User: The target is TrmO, a tRNA methyltransferase from Sulfolobaceae.

Target sequence: MELRPIGVVIGPSEDEVNKNMWKGGVKGIIKIYEEFKEGLLGIENFSHIILVSWLHKITEDQRKILIVKPLRMTNLGFKLNELPALGVFALHSPIRPNPIGITIVKLIERKDNLLYVEGLDLYDGTPILDIKGYYPYDLKDVKIPKWLEKSHRIY

Starting minibinder: GEAERRRRVEAFLDRLEREAEALEIDDPEELADWVTDRLNEFQKDADPDEINAVFAALRRLADTSPAPRFRAGLLYLQSIGGFVLAGYYRFR

Predicted complex (target, then binder):
Amino acid sequence: MELRPIGVVIGPSEDEVNKNMWKGGVKGIIKIYEEFKEGLLGIENFSHIILVSWLHKITEDQRKILIVKPLRMTNLGFKLNELPALGVFALHSPIRPNPIGITIVKLIERKDNLLYVEGLDLYDGTPILDIKGYYPYDLKDVKIPKWLEKSHRIY
Amino acid sequence: GEAERRRRVEAFLDRLEREAEALEIDDPEELADWVTDRLNEFQKDADPDEINAVFAALRRLADTSPAPRFRAGLLYLQSIGGFVLAGYYRFR
Repeated sequence: MELRPIGVVIGPSEDEVNKNMWKGGVKGIIKIYEEFKEGLLGIENFSHIILVSWLHKITEDQRKILIVKPLRMTNLGFKLNELPALGVFALHSPIRPNPIGITIVKLIERKDNLLYVEGLDLYDGTPILDIKGYYPYDLKDVKIPKWLEKSHRIY
Repeated sequence: GEAERRRRVEAFLDRLEREAEALEIDDPEELADWVTDRLNEFQKDADPDEINAVFAALRRLADTSPAPRFRAGLLYLQSIGGFVLAGYYRFR
């Protein structure tokens, strides 16, 4: 099985990243290659889209790791021996056998094969594997681990 | 600029390696814990490129550093998922 990128992230300059890192989002451009451009028909009807990416800077050794610790909790004062060992599939860690990223971004504007987006957490040059329009599910009885409820407050 | 960023990264790495070995901590997990604290402090004032440069270097030093305790601590951190590029976690 072989996946072909449909596009690539064109990230902001280093100055733009630094200027906006505390403002909740990085603006950027998703370039869709010409051969796939027709697949964008109707995408601008969504305020938000899902980017499926290949996290190409994850190393081959990192792809072999299946159990990790939630190291961000050390910013809350936890020692490493106090952190639970968790499987990568229970986490959104980029460390995994197939480093696929899932990013939801705001679609600001489409210009031909270029998608201008906000809320990007991907590096310049990151391959895009797929795009889907975002819509929320009306899910009942949702439950998540307590450690996940606290992990997004770091930095 | 970039030259200043490079100097900060190199200075941090040099200091980290010297201080880690001088501590004479034989337990890789305990040393990894110390390294994690230093990384957390560095990240408070670092941009994503600086953080990523440090992580790339630490992954390499886990195999190549002449400081055996430092290597052991870095290997432990790698084994539990350390050195993830900063941009992959910024908005989670």

All structures and binding outcomes here are computed predictions, not measurements.

Round 1 makes Leu85Ala and Gly87Asp in the binder's tail loop. Leu85 rests against target Lys57, and Gly87's backbone hydrogen-bonds to target Tyr123. Should I worry about wrecking binding?

Expert: No, predicted binding improves, and this becomes the baseline. Ala85 still touches Lys57, while Asp87 forms a salt bridge with it and packs against Tyr123. Binder Arg92 also gains a backbone hydrogen bond to target Arg72. The new charge pair plausibly helps, though neither substitution is tested alone.

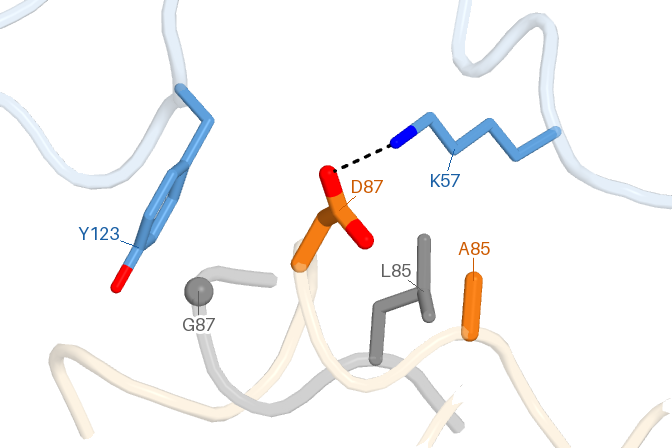
Leu85Ala and Gly87Asp near Lys57 and Tyr123, with old side chains gray, new ones orange and target residues blue. Only one of the repeated predictions is pictured each time, with dashes for its possible hydrogen bonds; only those that persist from model to model count as bonds in the text.

User: Round 2 tries Glu29Lys in helix 2, Ile80Val in helix 4 and Arg92Lys at the tip. Glu29 pairs with target Lys69, Ile80 nestles against target Lys69, Leu71 and Leu80, and Arg92 pairs with target Asp121. Do they gain affinity?

Expert: No, predicted affinity falls sharply, and no reliable pose emerges. Lys29 would replace attraction to Lys69 with repulsion, one possible cause among the three changes.

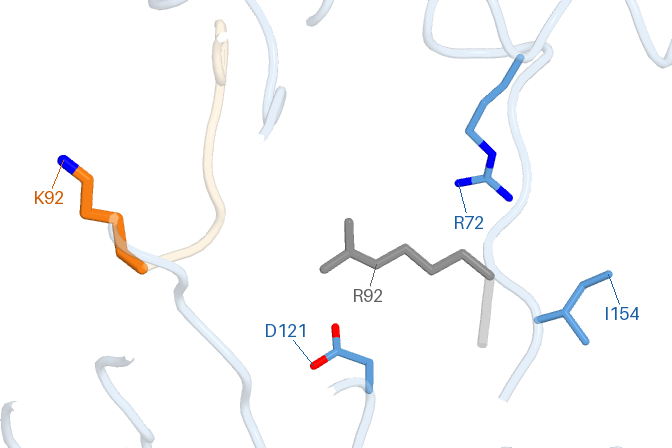
Arg92Lys overlaid on the baseline pose, near target Arg72, Asp121 and Ile154.

User: Round 3 combines Glu29Met, at that Lys69 salt bridge, with Gly81Arg. Loop residue Gly81 grazes target Val68, Leu71 and Ile95. Is the association less stable?

Expert: Yes, it is predicted to be far less stable, with no dependable placement. Methionine cannot make the salt bridge, and arginine may be too large and charged for those greasy neighbors.

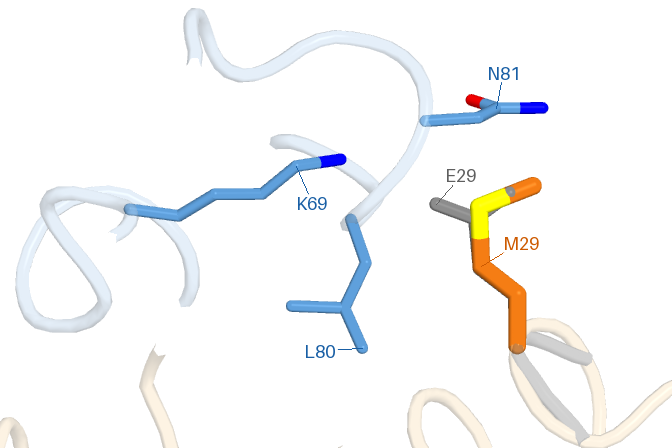
Glu29Met overlaid on the baseline pose, near target Lys69, Leu80 and Asn81.

User: Round 4 makes Arg90Ala and Phe91Trp in the tail. Both old residues touch target Tyr123, and Phe91 also meets Val26 and Asp121. Which binds more tightly, variant or baseline?

Expert: Neither; the predictions look equivalent, so the baseline stays. Ala90 makes no consistent contact, while Trp91 keeps Val26 and Tyr123. Arginine seems dispensable here, unless the two changes offset each other.

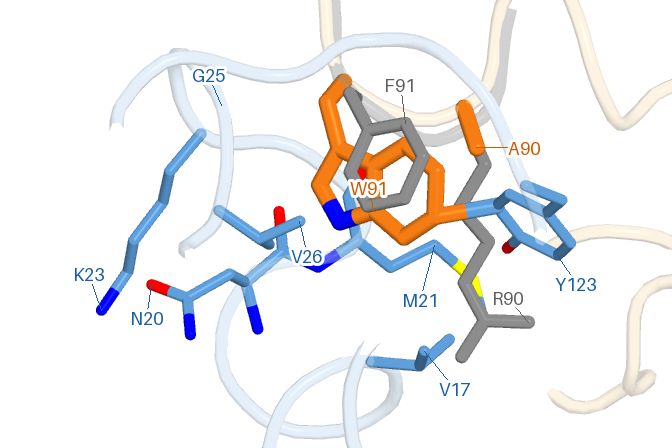
Arg90Ala and Phe91Trp near target Met21, Val26 and Tyr123.

User: Round 5 tries Thr36Leu in helix 2 and Ser79Arg in helix 4. Thr36 leans on target Thr74, and Ser79 brushes target Ile65 and Ile67. Might these wreck binding?

Expert: No, predicted binding is about the same, and neither is kept. Leu36 adds contact with target Leu71 to no evident benefit. Arg79 remains peripheral, which may explain why its bulk is tolerated.

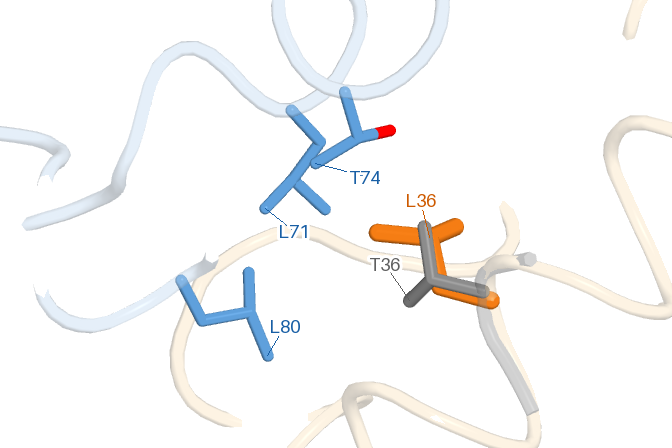
Thr36Leu near target Leu71, Thr74 and Leu80.

User: Round 6 brings Glu29Tyr, Ile80Gln and Tyr88Gln. The first two sit at target Lys69. In the tail, Tyr88 hydrogen-bonds to the target backbone from Leu55 to Lys57 and packs against Leu55, Lys57, Ile58 and Pro94. Does affinity rise?

Expert: No, computed affinity drops steeply, and the binder finds no convincing position. A salt bridge, a hydrophobic side chain and an aromatic ring vanish together, so any could be responsible.

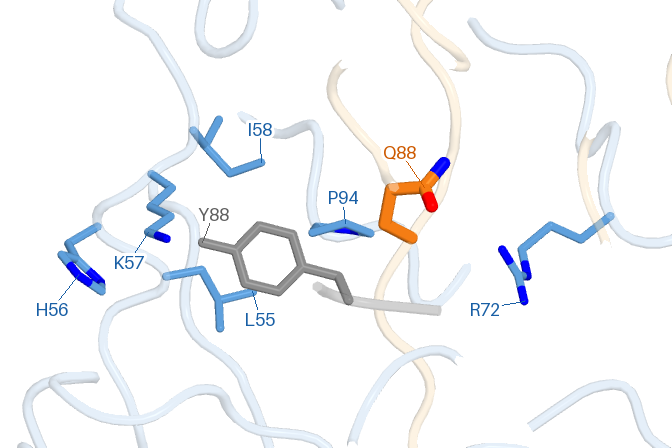
Tyr88Gln near target Leu55, His56, Lys57, Ile58 and Pro94.

User: Round 7 makes Asp33Glu in helix 2 and Phe83Met in the tail. Asp33 pairs with target Lys79 and hydrogen-bonds to target Leu80's backbone. Phe83's backbone bonds to target Gln62. Do they destabilize the complex?

Expert: Yes, predicted stability is much lower. Glu33 keeps the salt bridge but loses the Leu80 hydrogen bond, while Met83 keeps the Gln62 bond. Glutamate may be too long, though so small a contact change hardly explains so large a drop.

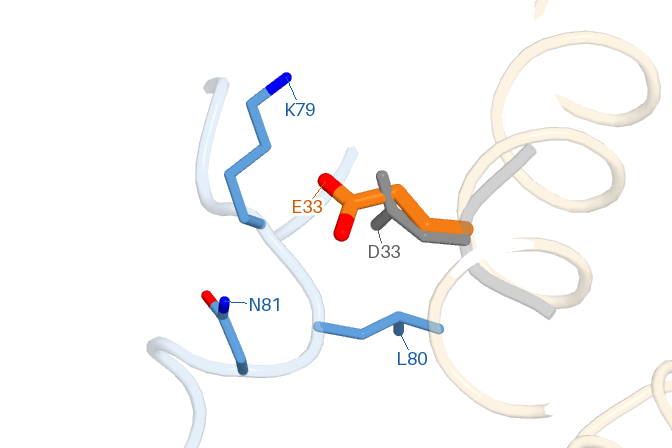
Asp33Glu near target Lys79, Leu80 and Asn81.

User: Round 8 tries Val84Phe and Arg90His in the tail. Val84 lies against target Pro94 and Ile95, and Arg90 against target Tyr123. Is the variant or the baseline tighter?

Expert: The baseline is predicted to be tighter. Phe84 keeps the same partners, but His90 only skims target His92, Pro94 and Asp121, and binder Arg92 loses its bond to Arg72. Since Ala90 was tolerated, a displaced tail seems a likelier cause than simply losing arginine.

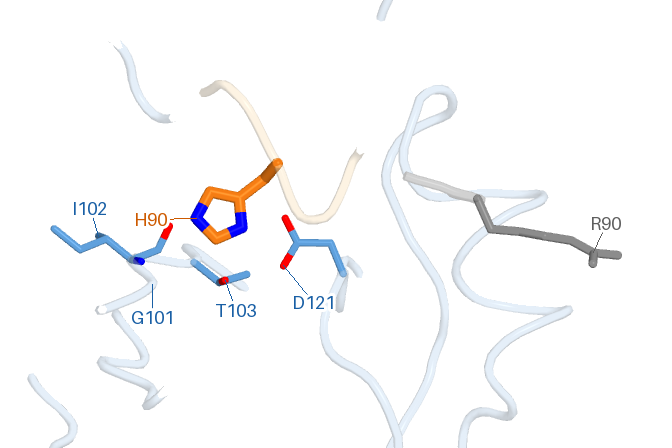
Arg90His near target Ile102, Thr103 and Asp121, with the old binder overlaid on the new pose.

User: Round 9 pairs Arg59Gln in helix 3 with Ile80Asp. Arg59 touches target Thr59, and Ile80 sits against target Lys69, Leu71 and Leu80. Should I fear for binding?

Expert: Yes, binding is predicted to worsen greatly, without a trustworthy pose. Placing a carboxylate against two leucines is probably costly even with Lys69 nearby, though Arg59Gln may contribute.

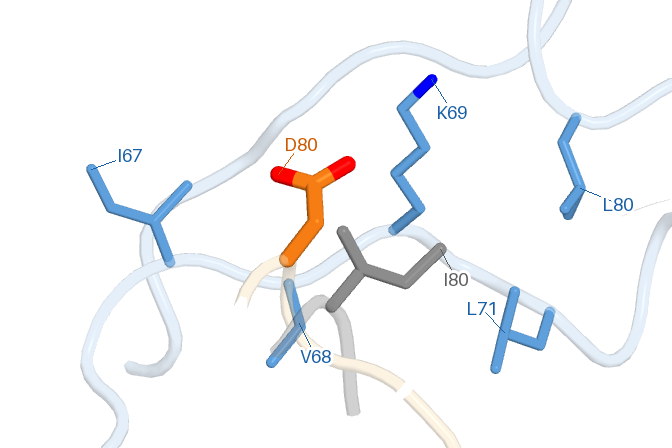
Ile80Asp overlaid on the baseline pose, near target Lys69, Leu71 and Leu80.

User: Round 10 makes Gln78Asp in helix 4, plus Phe83Tyr and Arg92Gln. Gln78 grazes target Ile65, Phe83's backbone bonds to target Gln62, and Arg92 engages target Arg72 and Asp121. Is that an affinity gain?

Expert: No, predicted affinity is far lower, and the pose is uncertain. Glutamine cannot form the Asp121 salt bridge. Both variants replacing Phe83 also fare badly, so its ring may matter in ways the contacts do not show.

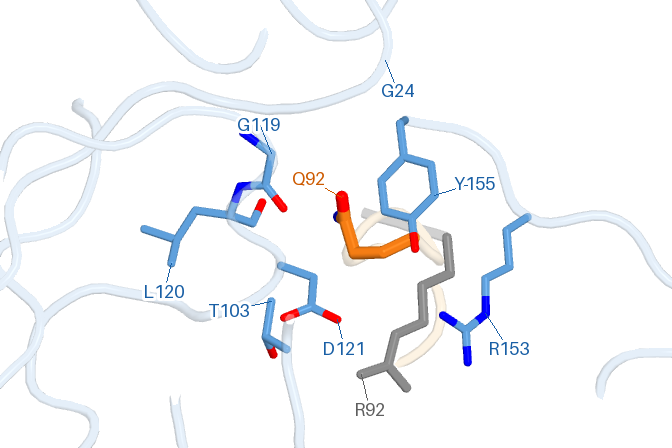
Arg92Gln overlaid on the baseline pose, near target Gly119, Leu120 and Asp121.

User: Round 11 tries Ile80Trp and Tyr89Ala. Besides meeting the target's leucines, Ile80 bonds backbone to backbone with Lys69. Tail residue Tyr89 packs against target Arg72 and Pro94. Does the association weaken?

Expert: Yes, the predicted association is much weaker, with no settled pose. Tryptophan may be too bulky to preserve that backbone pairing, and alanine gives up the ring's packing.

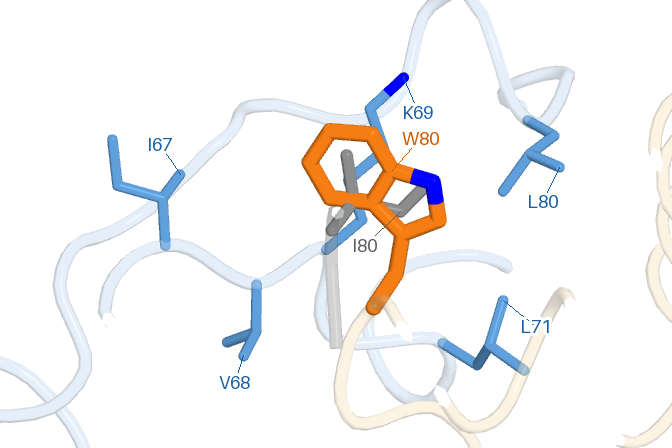
Ile80Trp near target Lys69, Leu71 and Leu80.

User: Round 12 makes Asn40Lys in helix 2 and Pro48Arg in helix 3. Asn40 hydrogen-bonds to target Thr74 and Asn75, while Pro48 has no regular partner. How does the variant compare with the baseline?

Expert: The variant is predicted to bind more tightly and becomes the baseline. Lys40 packs against Thr74 and bonds to its backbone. Arg48 reaches target Tyr123 and forms a salt bridge with Glu14. That added foothold may outweigh its closeness to the target's positive Lys57, though either substitution could drive the gain.

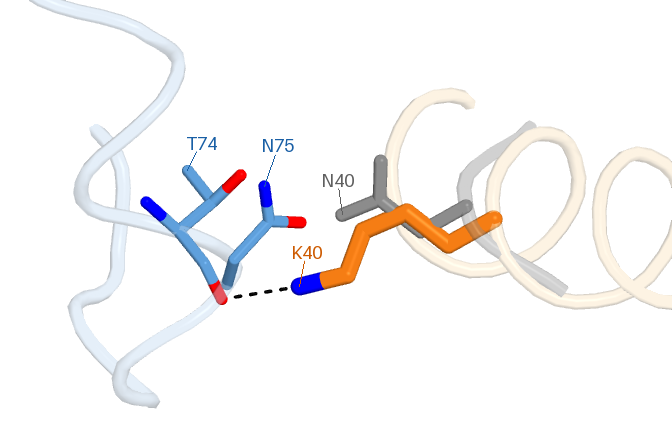
Asn40Lys near target Thr74 and Asn75.

User: Round 13 combines Lys40Glu, Arg59Val and Tyr88Lys. Lys40 bonds to target Thr74, Arg59 brushes target Thr59 and Gln62, and Tyr88 lies along target Leu55 to Ile58. Could these ruin binding?

Expert: Yes, predicted binding is far worse, and no clear pose survives. Glutamate cannot donate a hydrogen bond to a backbone carbonyl, and Lys88 would put positive charge beside Lys57. Both are plausible causes.

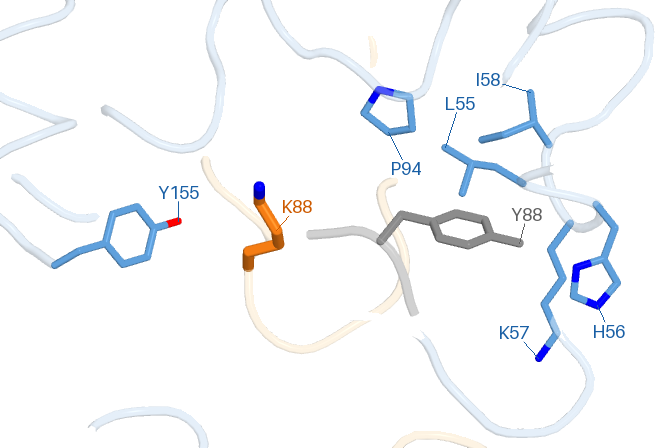
Tyr88Lys overlaid on the baseline pose, near target Leu55, His56, Lys57 and Ile58.

User: Round 14 tries Asp87Trp and Arg92Val. Asp87 pairs with target Lys57 and touches Tyr123. Arg92's backbone now bonds to target Arg72 and Tyr155. Do they improve affinity?

Expert: No, modelled affinity falls a long way. Trp87 keeps only Tyr123, and Val92 just grazes target His92. Binder Tyr88 also loses its bonds to the His56 and Lys57 backbone, suggesting that the tail loosens beyond the substituted positions.

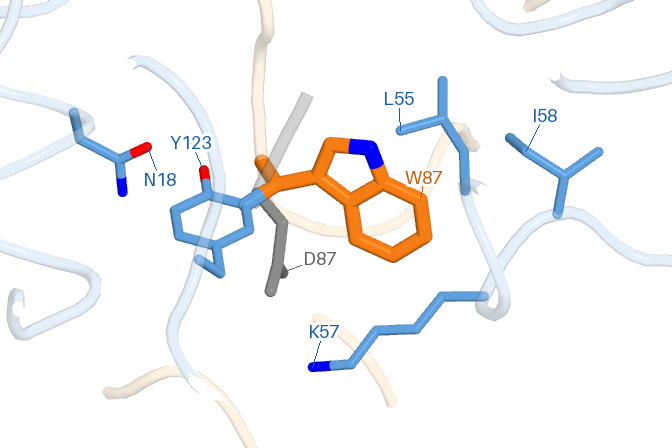
Asp87Trp near target Lys57, Ile58 and Tyr123.

User: Round 15 makes Tyr89Phe, Arg90Met and Phe91Ile. In this baseline Tyr89 has no lasting contact, Arg90 touches target Met21, and Phe91 meets target Asp121 and Leu122. Is the complex less stable?

Expert: No, it is predicted to be more stable, and this becomes the baseline. Met90 spreads across target Val17, Met21, Asp121, Leu122 and Tyr123, and Ile91 packs against Leu55. The backbones of Phe89 and Ile91 bond to Arg72. Binder Arg92 gains a backbone bond to target His92 but stops packing on Arg72, and Asp87 leaves Tyr123. Flexible, nonpolar methionine probably suits this largely hydrophobic patch, though the three substitutions share the credit.

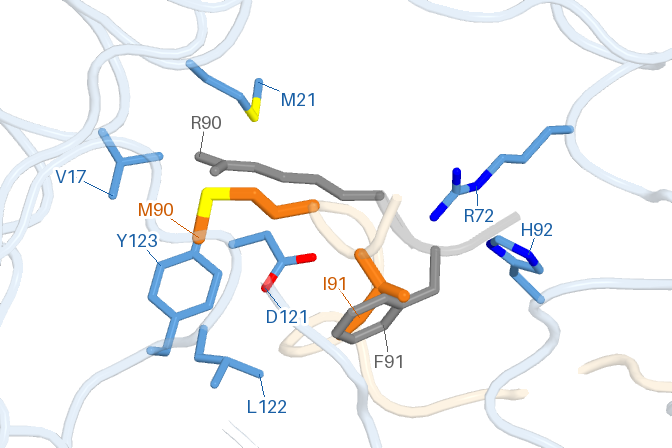
Arg90Met and Phe91Ile near target Val17, Met21, Arg72, Leu122 and Tyr123.

User: Round 16 brings Glu29Trp, Arg48Met and Tyr88Phe. Glu29 pairs with target Lys69, Arg48 with target Glu14, and Tyr88 bonds to the target backbone from Leu55 to Lys57. Which design binds more tightly?

Expert: The baseline, by a wide predicted margin; the variant has no credible pose. It removes two salt bridges and the tyrosine hydroxyl at once, so it cannot show whether the ring alone would suffice.

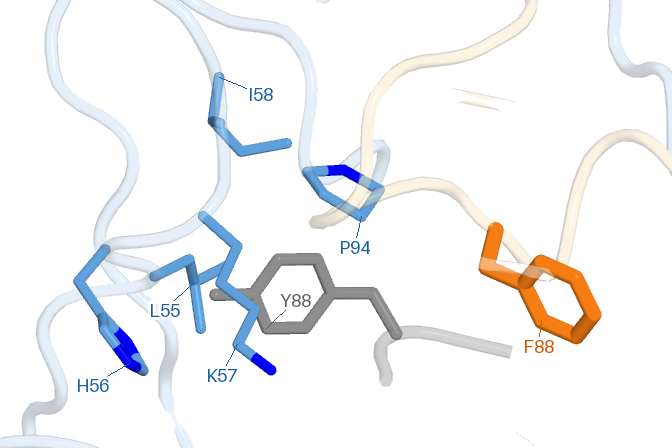
Tyr88Phe overlaid on the baseline pose, near target Leu55, His56, Lys57 and Pro94.

User: Round 17 tries Ile80Val, Gly81Gln and Tyr88Leu. Ile80 and Gly81 sit by target Leu71, and Tyr88 along target Leu55 to Ile58. Should I worry about binding?

Expert: Yes, binding is predicted to suffer badly, with no reliable placement. Valine offers less packing, glutamine may crowd the glycine's spot, and leucine lacks the hydroxyl. Their effects cannot be separated.

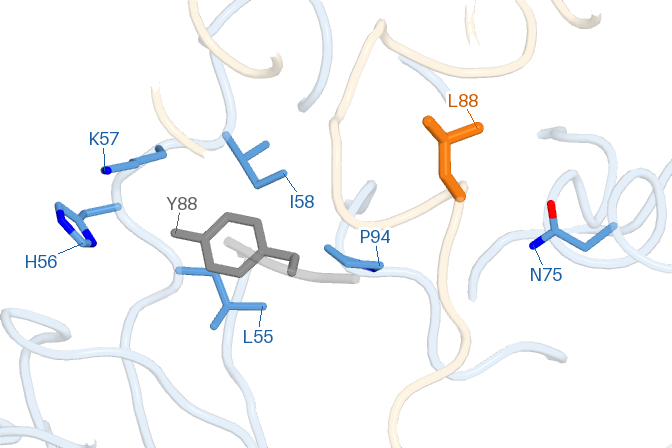
Tyr88Leu overlaid on the baseline pose, near target Leu55, His56, Lys57 and Ile58.

User: Which design is best overall, and what does this target want?

Expert: The round 15 design, which carries Asn40Lys, Pro48Arg, Leu85Ala, Gly87Asp, Tyr89Phe, Arg90Met and Phe91Ile. It is predicted to bind far better than the start, with a confidently modelled interface.

Final sequence: GEAERRRRVEAFLDRLEREAEALEIDDPEELADWVTDRLKEFQKDADRDEINAVFAALRRLADTSPAPRFRAGLLYLQSIGGFVAADYFMIR

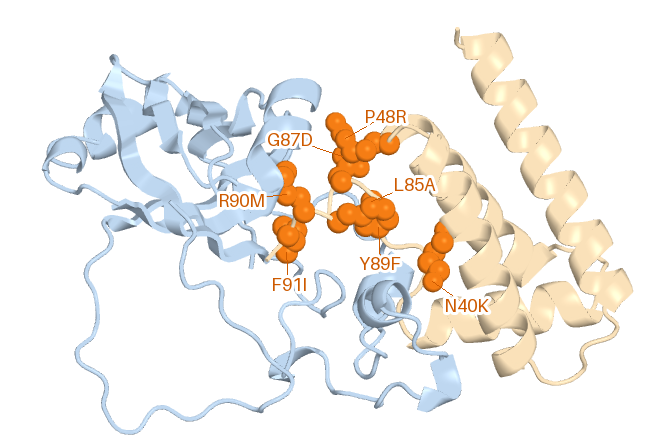
The final complex, with the target pale blue, the binder pale orange and side chains differing from the start as orange spheres.

The predictions favor matched charges: binder Glu29 for target Lys69, Asp33 and Asp37 for Lys79, Asp87 for Lys57, and Arg48 for Glu14. They also favor hydrophobic packing, with binder Ile80 against target Leu71 and Leu80, Val84 against Pro94 and Ile95, and Met90 on the patch around Met21. Hydrogen bonds complete the fit: binder Lys40 to target Thr74, Tyr88 to the backbone from Leu55 to Lys57, and the tail's backbone to Arg72.

The predictions argue against replacing binder Glu29, Ile80, Gly81, Phe83, Tyr88 or Arg92, even with similar residues. Every variant altering one of them fares far worse, although each carries other substitutions too, so no single position is shown to be essential.